# Side-chain swaps in a nanobody against a Streptomyces M41 peptidase domain

The target is a peptidase M41 domain-containing protein from Streptomyces, and the sequence shown may be one domain of it. The site combines strands, which present aromatic and acidic side chains, with neighboring helices. The binder is a nanobody (VHH) of 120 residues.

Target sequence: MTTELARLRIRDCLAFDDRQYLLFTAVHEAGHAVAGAATGDFWMGETVLTIHPGALTDAYTEVSWGDIRTQLVYLPGGELAQMRWLHEQRLWTAMRGRATRNAALHDHAALRSLGFDWRARHAAAQEADAHLARHWSAVLDVAGRLAAAGRISGDEVCEVMNHHLFAP

Starting binder: QVQLQESGGGLVQAGGSLRLSCAASGSISSRSATGWYRQAPGKQRELVAAISSRGKTHYANSVKGRFTISRDNAANTVYLQMNSLKPEDTAVYYCNVNSRGEYGALEQYWGQGTQVTVSS

Predicted complex (target, then binder):
């Protein structure tokens, strides 16, 4: 099965309309950006998200990290944000849960390639989840901006996070 | 598929300047950040400066105002102009290219490093 065919089947299993799928994808990227930024050791130039009619999203992110271990916190942020979003929006089903995990297989492969053991990866995922929980309103805000504009800079992500932490 | 080679390091007295270059063997993706990292003996590698494909820059606090990163996409080259050098800038400097591309694949490329030594 080709990578594109597998991704098309994942989208079919999610059973989202185009707007829901765009938001689902935007939440994935927002989760990465916020989890990374929350480490204090991460810089992002921008994330760009394009949706093709009836098809897959195309996304890229320009990233740099201070410590290579920061990738351990950054990489699980996408899937973790999507799982949280599915539950919060009352959209979760077992099929959508499996589809979300399957959509994150590339992030899991990247995590494994870093050469850290499962304990380190697990601890980092717990840290990422804690960052997402603390900054959840920022994740939603970043996702909305990304969905609307098709792009967001790392500076804008940091500004959004600061606003949500320090707003009354 | 991309190989990075740093040059321009050397020995310089405090207050002096050096210009580092990072030449890429192939096209640097328009979807990637480029950066300079440094590693002093016994220390962890740290980010010094980064530049996006659209020219946005970032600097570590310790080098702001003294270092300038620039990118020449036509030449597949990234530069680090280092002014007002201090002994604590002594390190091996590494060029790096990072992106998270289509389908979330992570691409990273590192150079072999160039030594910068700043004498007091």
């Amino acid at each position: 099965m080709t990578t594109e065919l597998a991704r098309l089947r994942i989208r079919d299993c999610l059973a989202f309309d185009d707007r829901q799928y765009l938001l689902f994808t935007a939440v994935h990227e927002a989760g990465h950006a916020v989890a990374g930024a929350a480490t204090g050791d991460f810089w992002m130039g921008e994330t760009v998200l394009t949706i093709h009619p009836g098809a897959l999203t195309d996304a890229y992110t320009e990233v740099s990290w201070g410590d290579i271990r920061t990738q351990l916190v950054y990489l699980p942020g996408g899937e973790l944000a999507q799982m949280r979003w599915l539950h919060e929006q009352r959209l979760w089903t077992a099929m959508r849960g499996r589809a979300t995990r399957n959509a994150a297989l590339h992030d899991h492969a990247a995590l494994r390639s870093l050469g850290f053991d499962w304990r380190a990866r697990h601890a980092a995922a717990q840290e990422a989840d804690a960052h997402l929980a603390r900054h959840w309103s920022a994740v939603l805000d970043v996702a909305g901006r990304l969905a609307a504009a098709g792009r967001i800079s790392g500076d804008e992500v940091c500004e959004v996070m600061n606003h949500h932490l320090f707003a009354p | 598929q991309v190989q990075l080679q740093e040059s321009g390091g050397g020995l310089v007295q405090a207050g002096g300047s050096l210009r580092l270059s990072c030449a890429a063997s192939g096209s640097i993706s328009s979807r990637s950040a480029t950066g300079w990292y440094r590693q002093a003996p016994g220390k962890q590698r740290e980010l010094v400066a980064a530049i996006s494909s659209r020219g946005k820059t970032h600097y570590a606090n310790s080098v702001k105002g003294r270092f300038t990163i620039s990118r020449d996409n036509a030449a597949n080259t990234v530069y680090l102009q280092m002014n007002s050098l201090k002994p604590e800038d002594t390190a091996v400097y590494y060029c790096n290219v990072n992106s998270r591309g289509e389908y979330g694949a992570l691409e990273q490329y590192w150079g072999q490093g160039t030594q910068v030594t700043v004498s007091s």

All structures and outcomes here are computed, and none has been checked by experiment. Numbering is sequential along each chain and follows no antibody scheme. Each candidate is made from, and compared with, the best design so far, called the working design. Swaps are always in the binder, and target residues are identified as such.

## Candidate 1: S53M and Y103D

S53M and Y103D together probably leave the binder holding the target much less tightly. In CDR2, S53 hydrogen-bonds to target E62 through both backbone and side chain. In CDR3, Y103 rests against target R7, and its backbone bonds to target H106. The candidate has no reliable pose from which to read new contacts. Methionine lacks the hydroxyl and aspartate lacks the ring, so either could be responsible. Neither is kept.

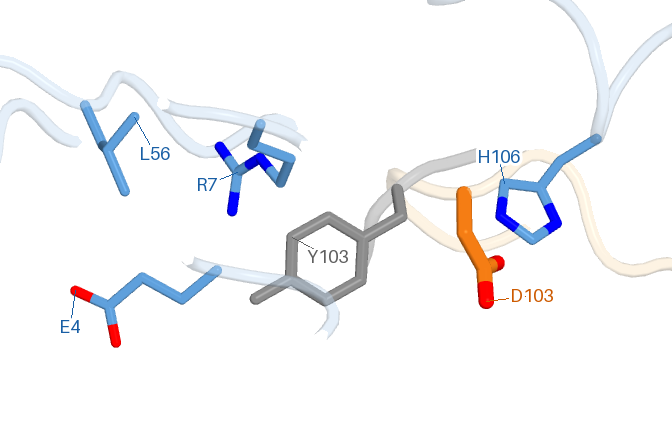
Y103D near target R7, L56 and H106, with the old side chain gray, the new one orange and target residues blue. These views use one predicted model apiece and draw its polar contacts as dashes; some don't hold up in repeat predictions, and the text doesn't count them.

## Candidate 2: A33H

When A33H is introduced, predicted affinity falls. A33, in CDR1, sits against target E62. Histidine also reaches target W43, V63 and S64, hydrogen-bonding to the last. However, binder A50 loses target W43, and binder L47 shifts from target S64 to W43. The ring seems to gain its contacts by displacing its neighbors, so alanine stays.

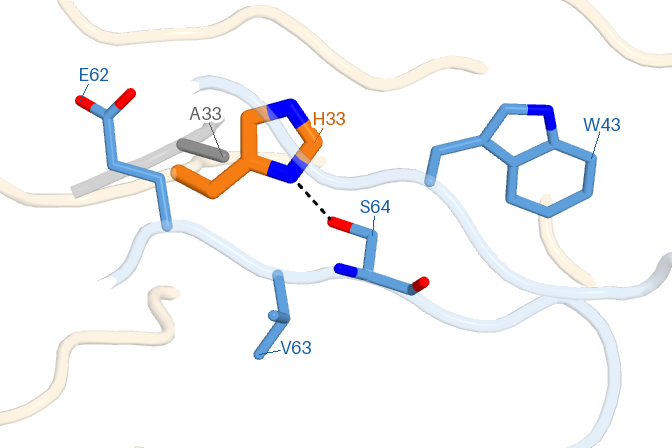
A33H with target W43, E62, V63 and S64.

## Candidate 3: G101D

Set against the working design, G101D is at a large disadvantage in predicted binding. G101, in CDR3, only grazes target A59 and Y60, and the variant cannot be placed with confidence. Aspartate may restrict a backbone that needs glycine's freedom, or add unwelcome charge beside binder E102, which is already near target D58. Glycine stays.

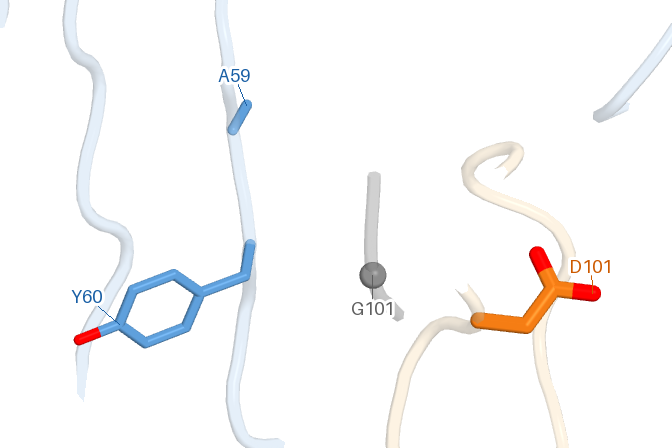
G101D with target A59 and Y60, the variant laid onto the earlier design's pose.

## Candidate 4: K56R and R100H

The binder bearing K56R and R100H is predicted to engage the target more tightly than the working design does. R100, in CDR3, forms salt bridges with target E29 and D107. Histidine gives these up but hydrogen-bonds to D107. It also preserves the packing against target H32 and Y74, the hydrogen bond to Y74 and the backbone pairing with target T61. A compact polar ring thus appears to suit this pocket.

In CDR2, K56 brushes target W43 and D155, whereas arginine brushes target W43, G45, E46 and S153. The gain cannot be assigned to one swap, and both enter the working design.

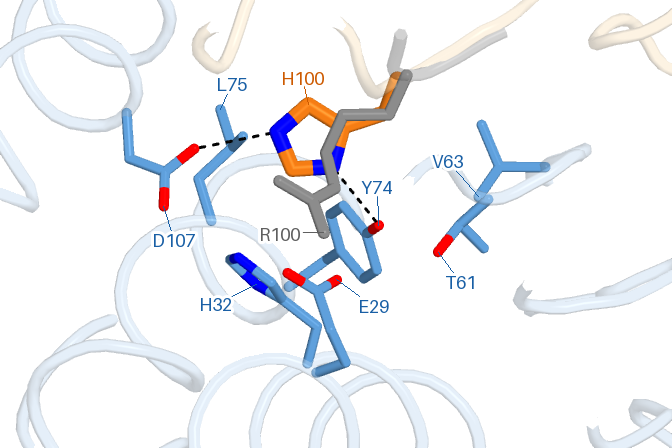
R100H among target E29, H32, T61, Y74 and D107.

## Candidate 5: L106I

L106I probably leaves binding about as tight as before. The CDR3 leucine lies against target W65, while isoleucine meets target L75 instead, and binder Q108 loses its hydrogen bond to target Q71. One hydrophobic contact appears to stand in for another. With no clear gain, leucine stays.

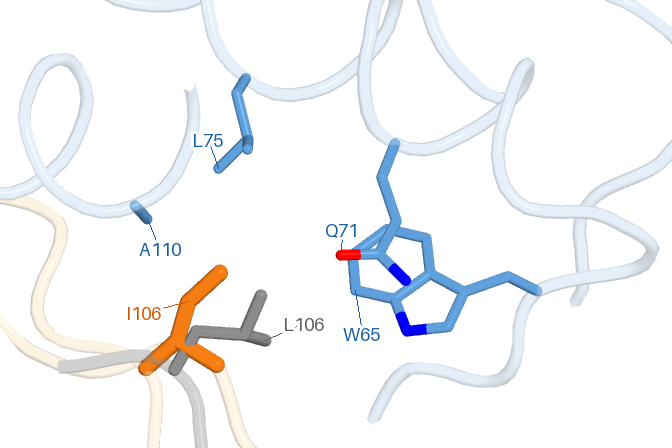
L106I with target W65, Q71, L75 and A110.

## Candidate 6: T57I and Q108S

With T57I and Q108S in place, modelled affinity drops. Position 57 of CDR2 only skims target W43, whether threonine or isoleucine. In CDR3, Q108 hydrogen-bonds to target Q71, but the shorter serine finds no lasting partner. Lost reach is a plausible cause, although candidate 5 loses the same bond without a net penalty and T57I may contribute. Both are set aside.

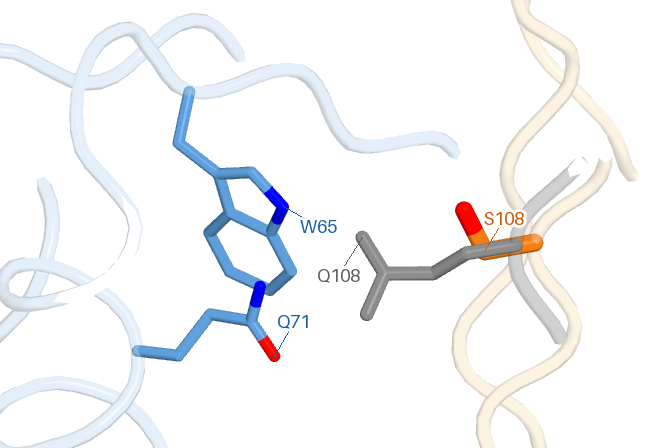
Q108S with target W65 and Q71.

## Candidate 7: H58Y and Y103W

Comparing the H58Y and Y103W pair with the working design, predicted binding favors the variant. In CDR2, tyrosine rests on target W43 as histidine does. In the working design, Y103 contacts target T3 and R7. Tryptophan spreads across target R7, I10, A103 and H106, with a backbone hydrogen bond to H106. Binder R54 also gains packing against target R151, and binder E102 against target D58, despite like charges in both pairs.

The broader indole plausibly covers the helical surface better, though its effect is not separated from that of H58Y. Both are carried forward.

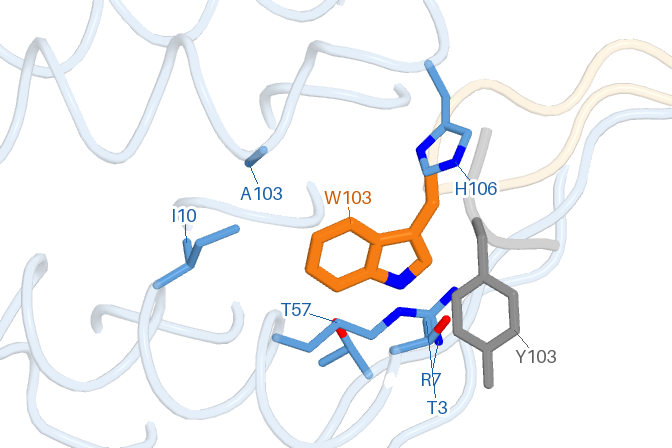
Y103W among target T3, R7, I10, A103 and H106.

## Candidate 8: I51L and S52L

The binder carrying I51L and S52L is expected to hold the target less tightly than the working design. Both lie in CDR2. Position 51 loses its faint contact with target W43. S52 lightly touches target W43, G45 and E62, whereas leucine presses against E62.

Binder L47 and W103 find new partners, but binder R31 loses its salt bridge to target D58, and framework residues Y37 and L47 lose packing with target W65 and S64, respectively. Added bulk may shift the binder along the strands. Neither swap is retained.

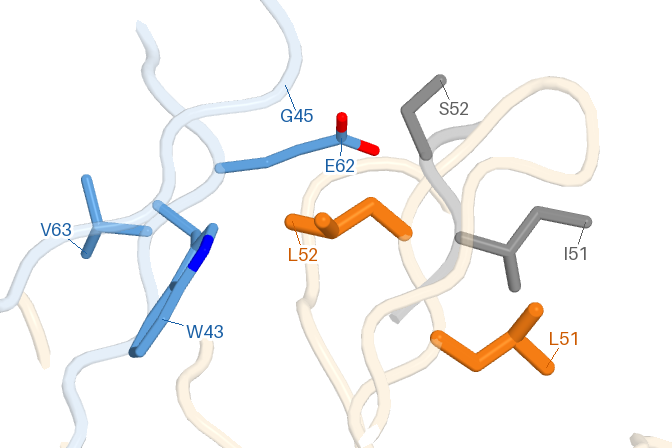
S52L and I51L with target W43, G45, E62 and V63.

## Candidate 9: A33V and G101D

A33V with G101D probably weakens the binder's grip. Valine extends alanine's contact with target E62 to target W43 and V63, while aspartate, like glycine, hardly meets target A59 and Y60. Binder Y37 gains a hydrogen bond to target S64, but binder L47 loses that residue and binder S53 loses its backbone bond to target E62.

The rearrangement recalls A33H, yet G101D could account for the decline by itself. The working design is unchanged.

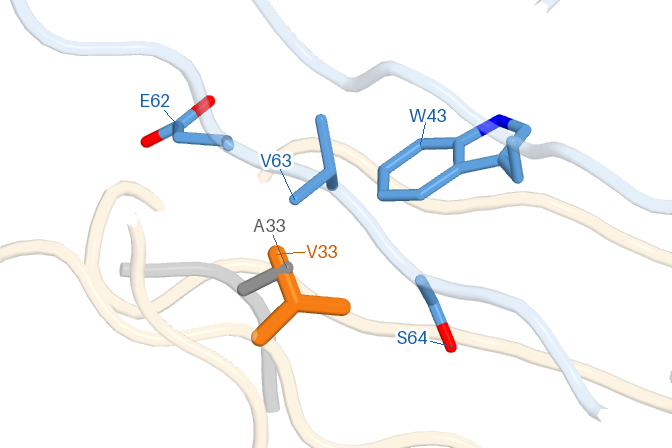
A33V with target W43, E62, V63 and S64.

## Candidate 10: G101D

When G101D alone is put into the present working design, predicted affinity declines. Glycine's slight contact with target A59 and Y60 disappears, and aspartate makes no steady contact of its own. Binder H100 gains target Y60 but loses target H32, and binder N98 loses its packing with target V63. These shifts suggest that the swap disturbs how CDR3 sits, so glycine again stays.

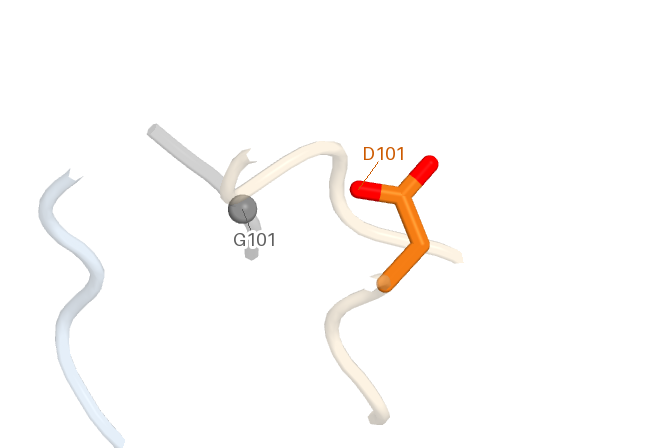
G101D, with the old binder laid onto the new pose and no target residue close enough to be drawn.

## Candidate 11: S52A and W103Y

Between the S52A and W103Y variant and the working design, the predicted advantage goes to the working design. Alanine keeps serine's light contacts with target W43, G45 and E62. Tyrosine retains target R7 and the backbone bond to target H106, and adds a hydrogen bond to target Y21, but loses the packing with target I10, A103 and H106.

This fits a preference for broad aromatic coverage, although removing the S52 hydroxyl may also matter. Neither swap is adopted.

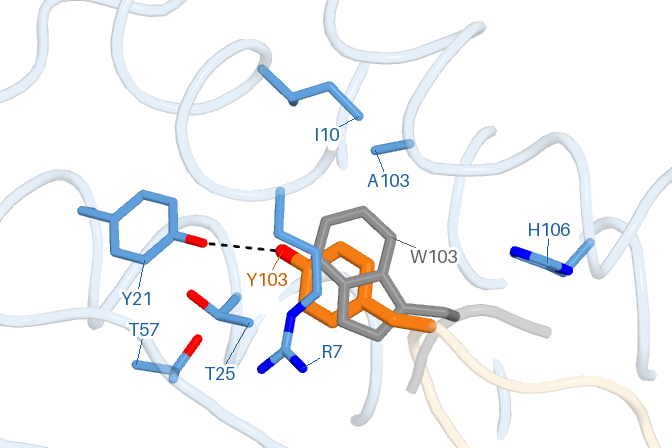
W103Y among target R7, I10, Y21, A103 and H106.

## Candidate 12: A105G

The binder bearing A105G is computed to engage the target more tightly than the working design does. Either residue only grazes target H106, so direct contact does not explain the gain. Elsewhere in CDR3, W103 gains a hydrogen bond to the backbone of target T57, H100 loses target L75, and E102 leaves target D58 for the vicinity of another acid, target E29. Glycine may let the loop settle more comfortably. A105G joins the working design.

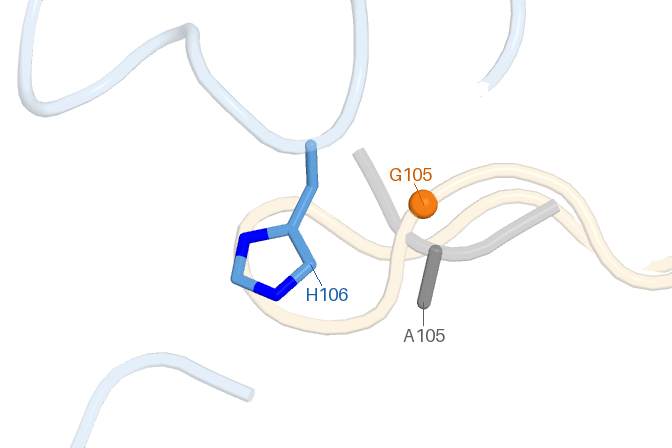
A105G beside target H106.

## Candidate 13: S32T

S32T probably loosens binding. In CDR1, serine and threonine both make only marginal contact with target E62. Binder E102 comes near target D58 again, which may add repulsion, but the contacts offer no firm explanation. Serine stays.

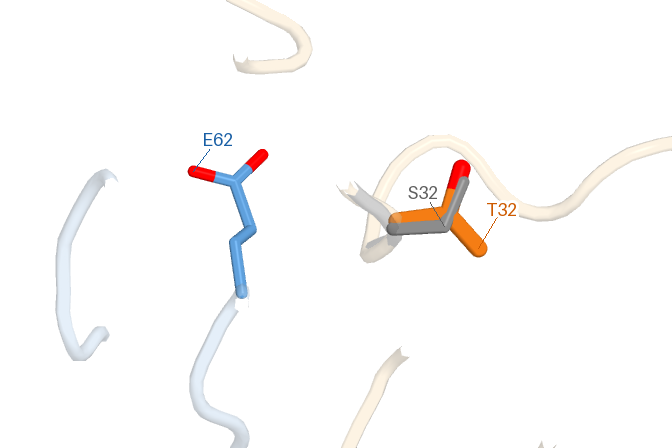
S32T beside target E62.

## Candidate 14: S32G and L106N

Once S32G and L106N are introduced, predicted affinity falls sharply. Position 32 remains in faint contact with target E62. L106 lies against target W65 and Q71, whereas asparagine merely brushes target A110. Binder Q108 loses its hydrogen bonds to target W65 and Q71, and binder E102 its bond to target T57.

A polar amide seems a poor substitute where leucine and isoleucine both serve, though S32G may share the cost. Both swaps are dropped.

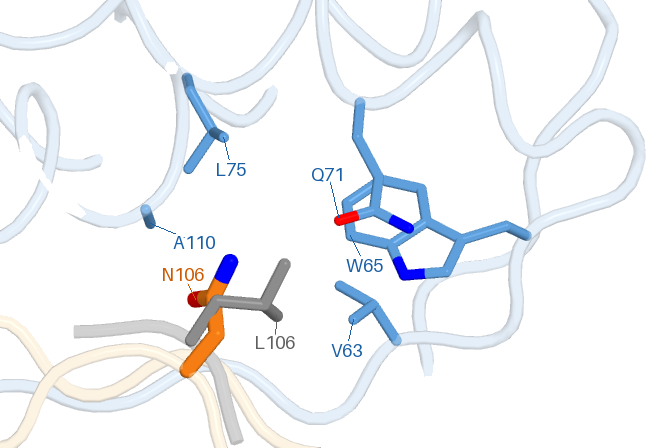
L106N among target W65, Q71, L75 and A110.

## Candidate 15: S52F and G101D

Weighing S52F with G101D against the working design, predicted binding strongly favors the working design. Phenylalanine replaces serine's light touch with packing across target W43, M44, G45, E62 and S64, while position 101 still only skims target A59 and Y60. Binder L47 moves from target S64 to W43 and W65, and binder A50 loses target W43.

As in candidate 8, the salt bridge from binder R31 to target D58 breaks, suggesting that bulk at position 52 shifts the pose. G101D is unfavorable alone, however, so the ring's share is unknown. Neither is kept.

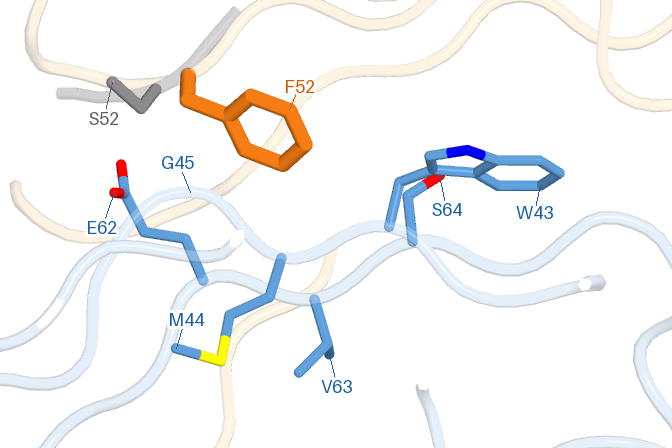
S52F among target W43, M44, G45, E62 and S64.

## The resulting design

The best design overall is candidate 12, which carries K56R, H58Y, R100H, Y103W and A105G. It is predicted to bind far more tightly than the starting binder, and its interface is modelled with confidence.

Final binder: QVQLQESGGGLVQAGGSLRLSCAASGSISSRSATGWYRQAPGKQRELVAAISSRGRTYYANSVKGRFTISRDNAANTVYLQMNSLKPEDTAVYYCNVNSHGEWGGLEQYWGQGTQVTVSS

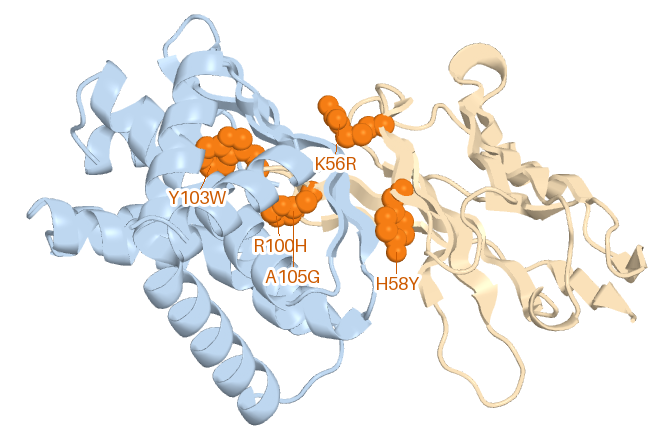
The whole final complex, with the target pale blue, the binder pale orange and the side chains that differ from the start as orange spheres.

## What the target asks of a binder

Along the target's strands, the predictions favor a close fit built on small residues at binder positions 33, 52 and 53, with S53 hydrogen-bonding to target E62. Around them, binder R31 and R54 form salt bridges with target D58 and E46, and R56 lies against target G45 and S153. Binder A50 and Y58 cover target W43, while Y37, L47 and N98 hold the target stretch from V63 to W65.

In CDR3, they favor a polar ring at 100 that reaches target H32, Y74 and D107, and a broad aromatic at 103 against target R7, although both arrive with partner swaps. They also favor glycine at 101 and 105, an aliphatic side chain at 106 and, less certainly, glutamine at 108 near target W65 and Q71.

The predictions argue most consistently against aspartate at 101, and also against histidine at 33 and threonine at 32. Bulk at 52 and a polar residue at 106 look unfavorable, though only in paired swaps. On this target, a side chain that gains contacts while displacing its neighbors tends to accompany weaker predicted binding.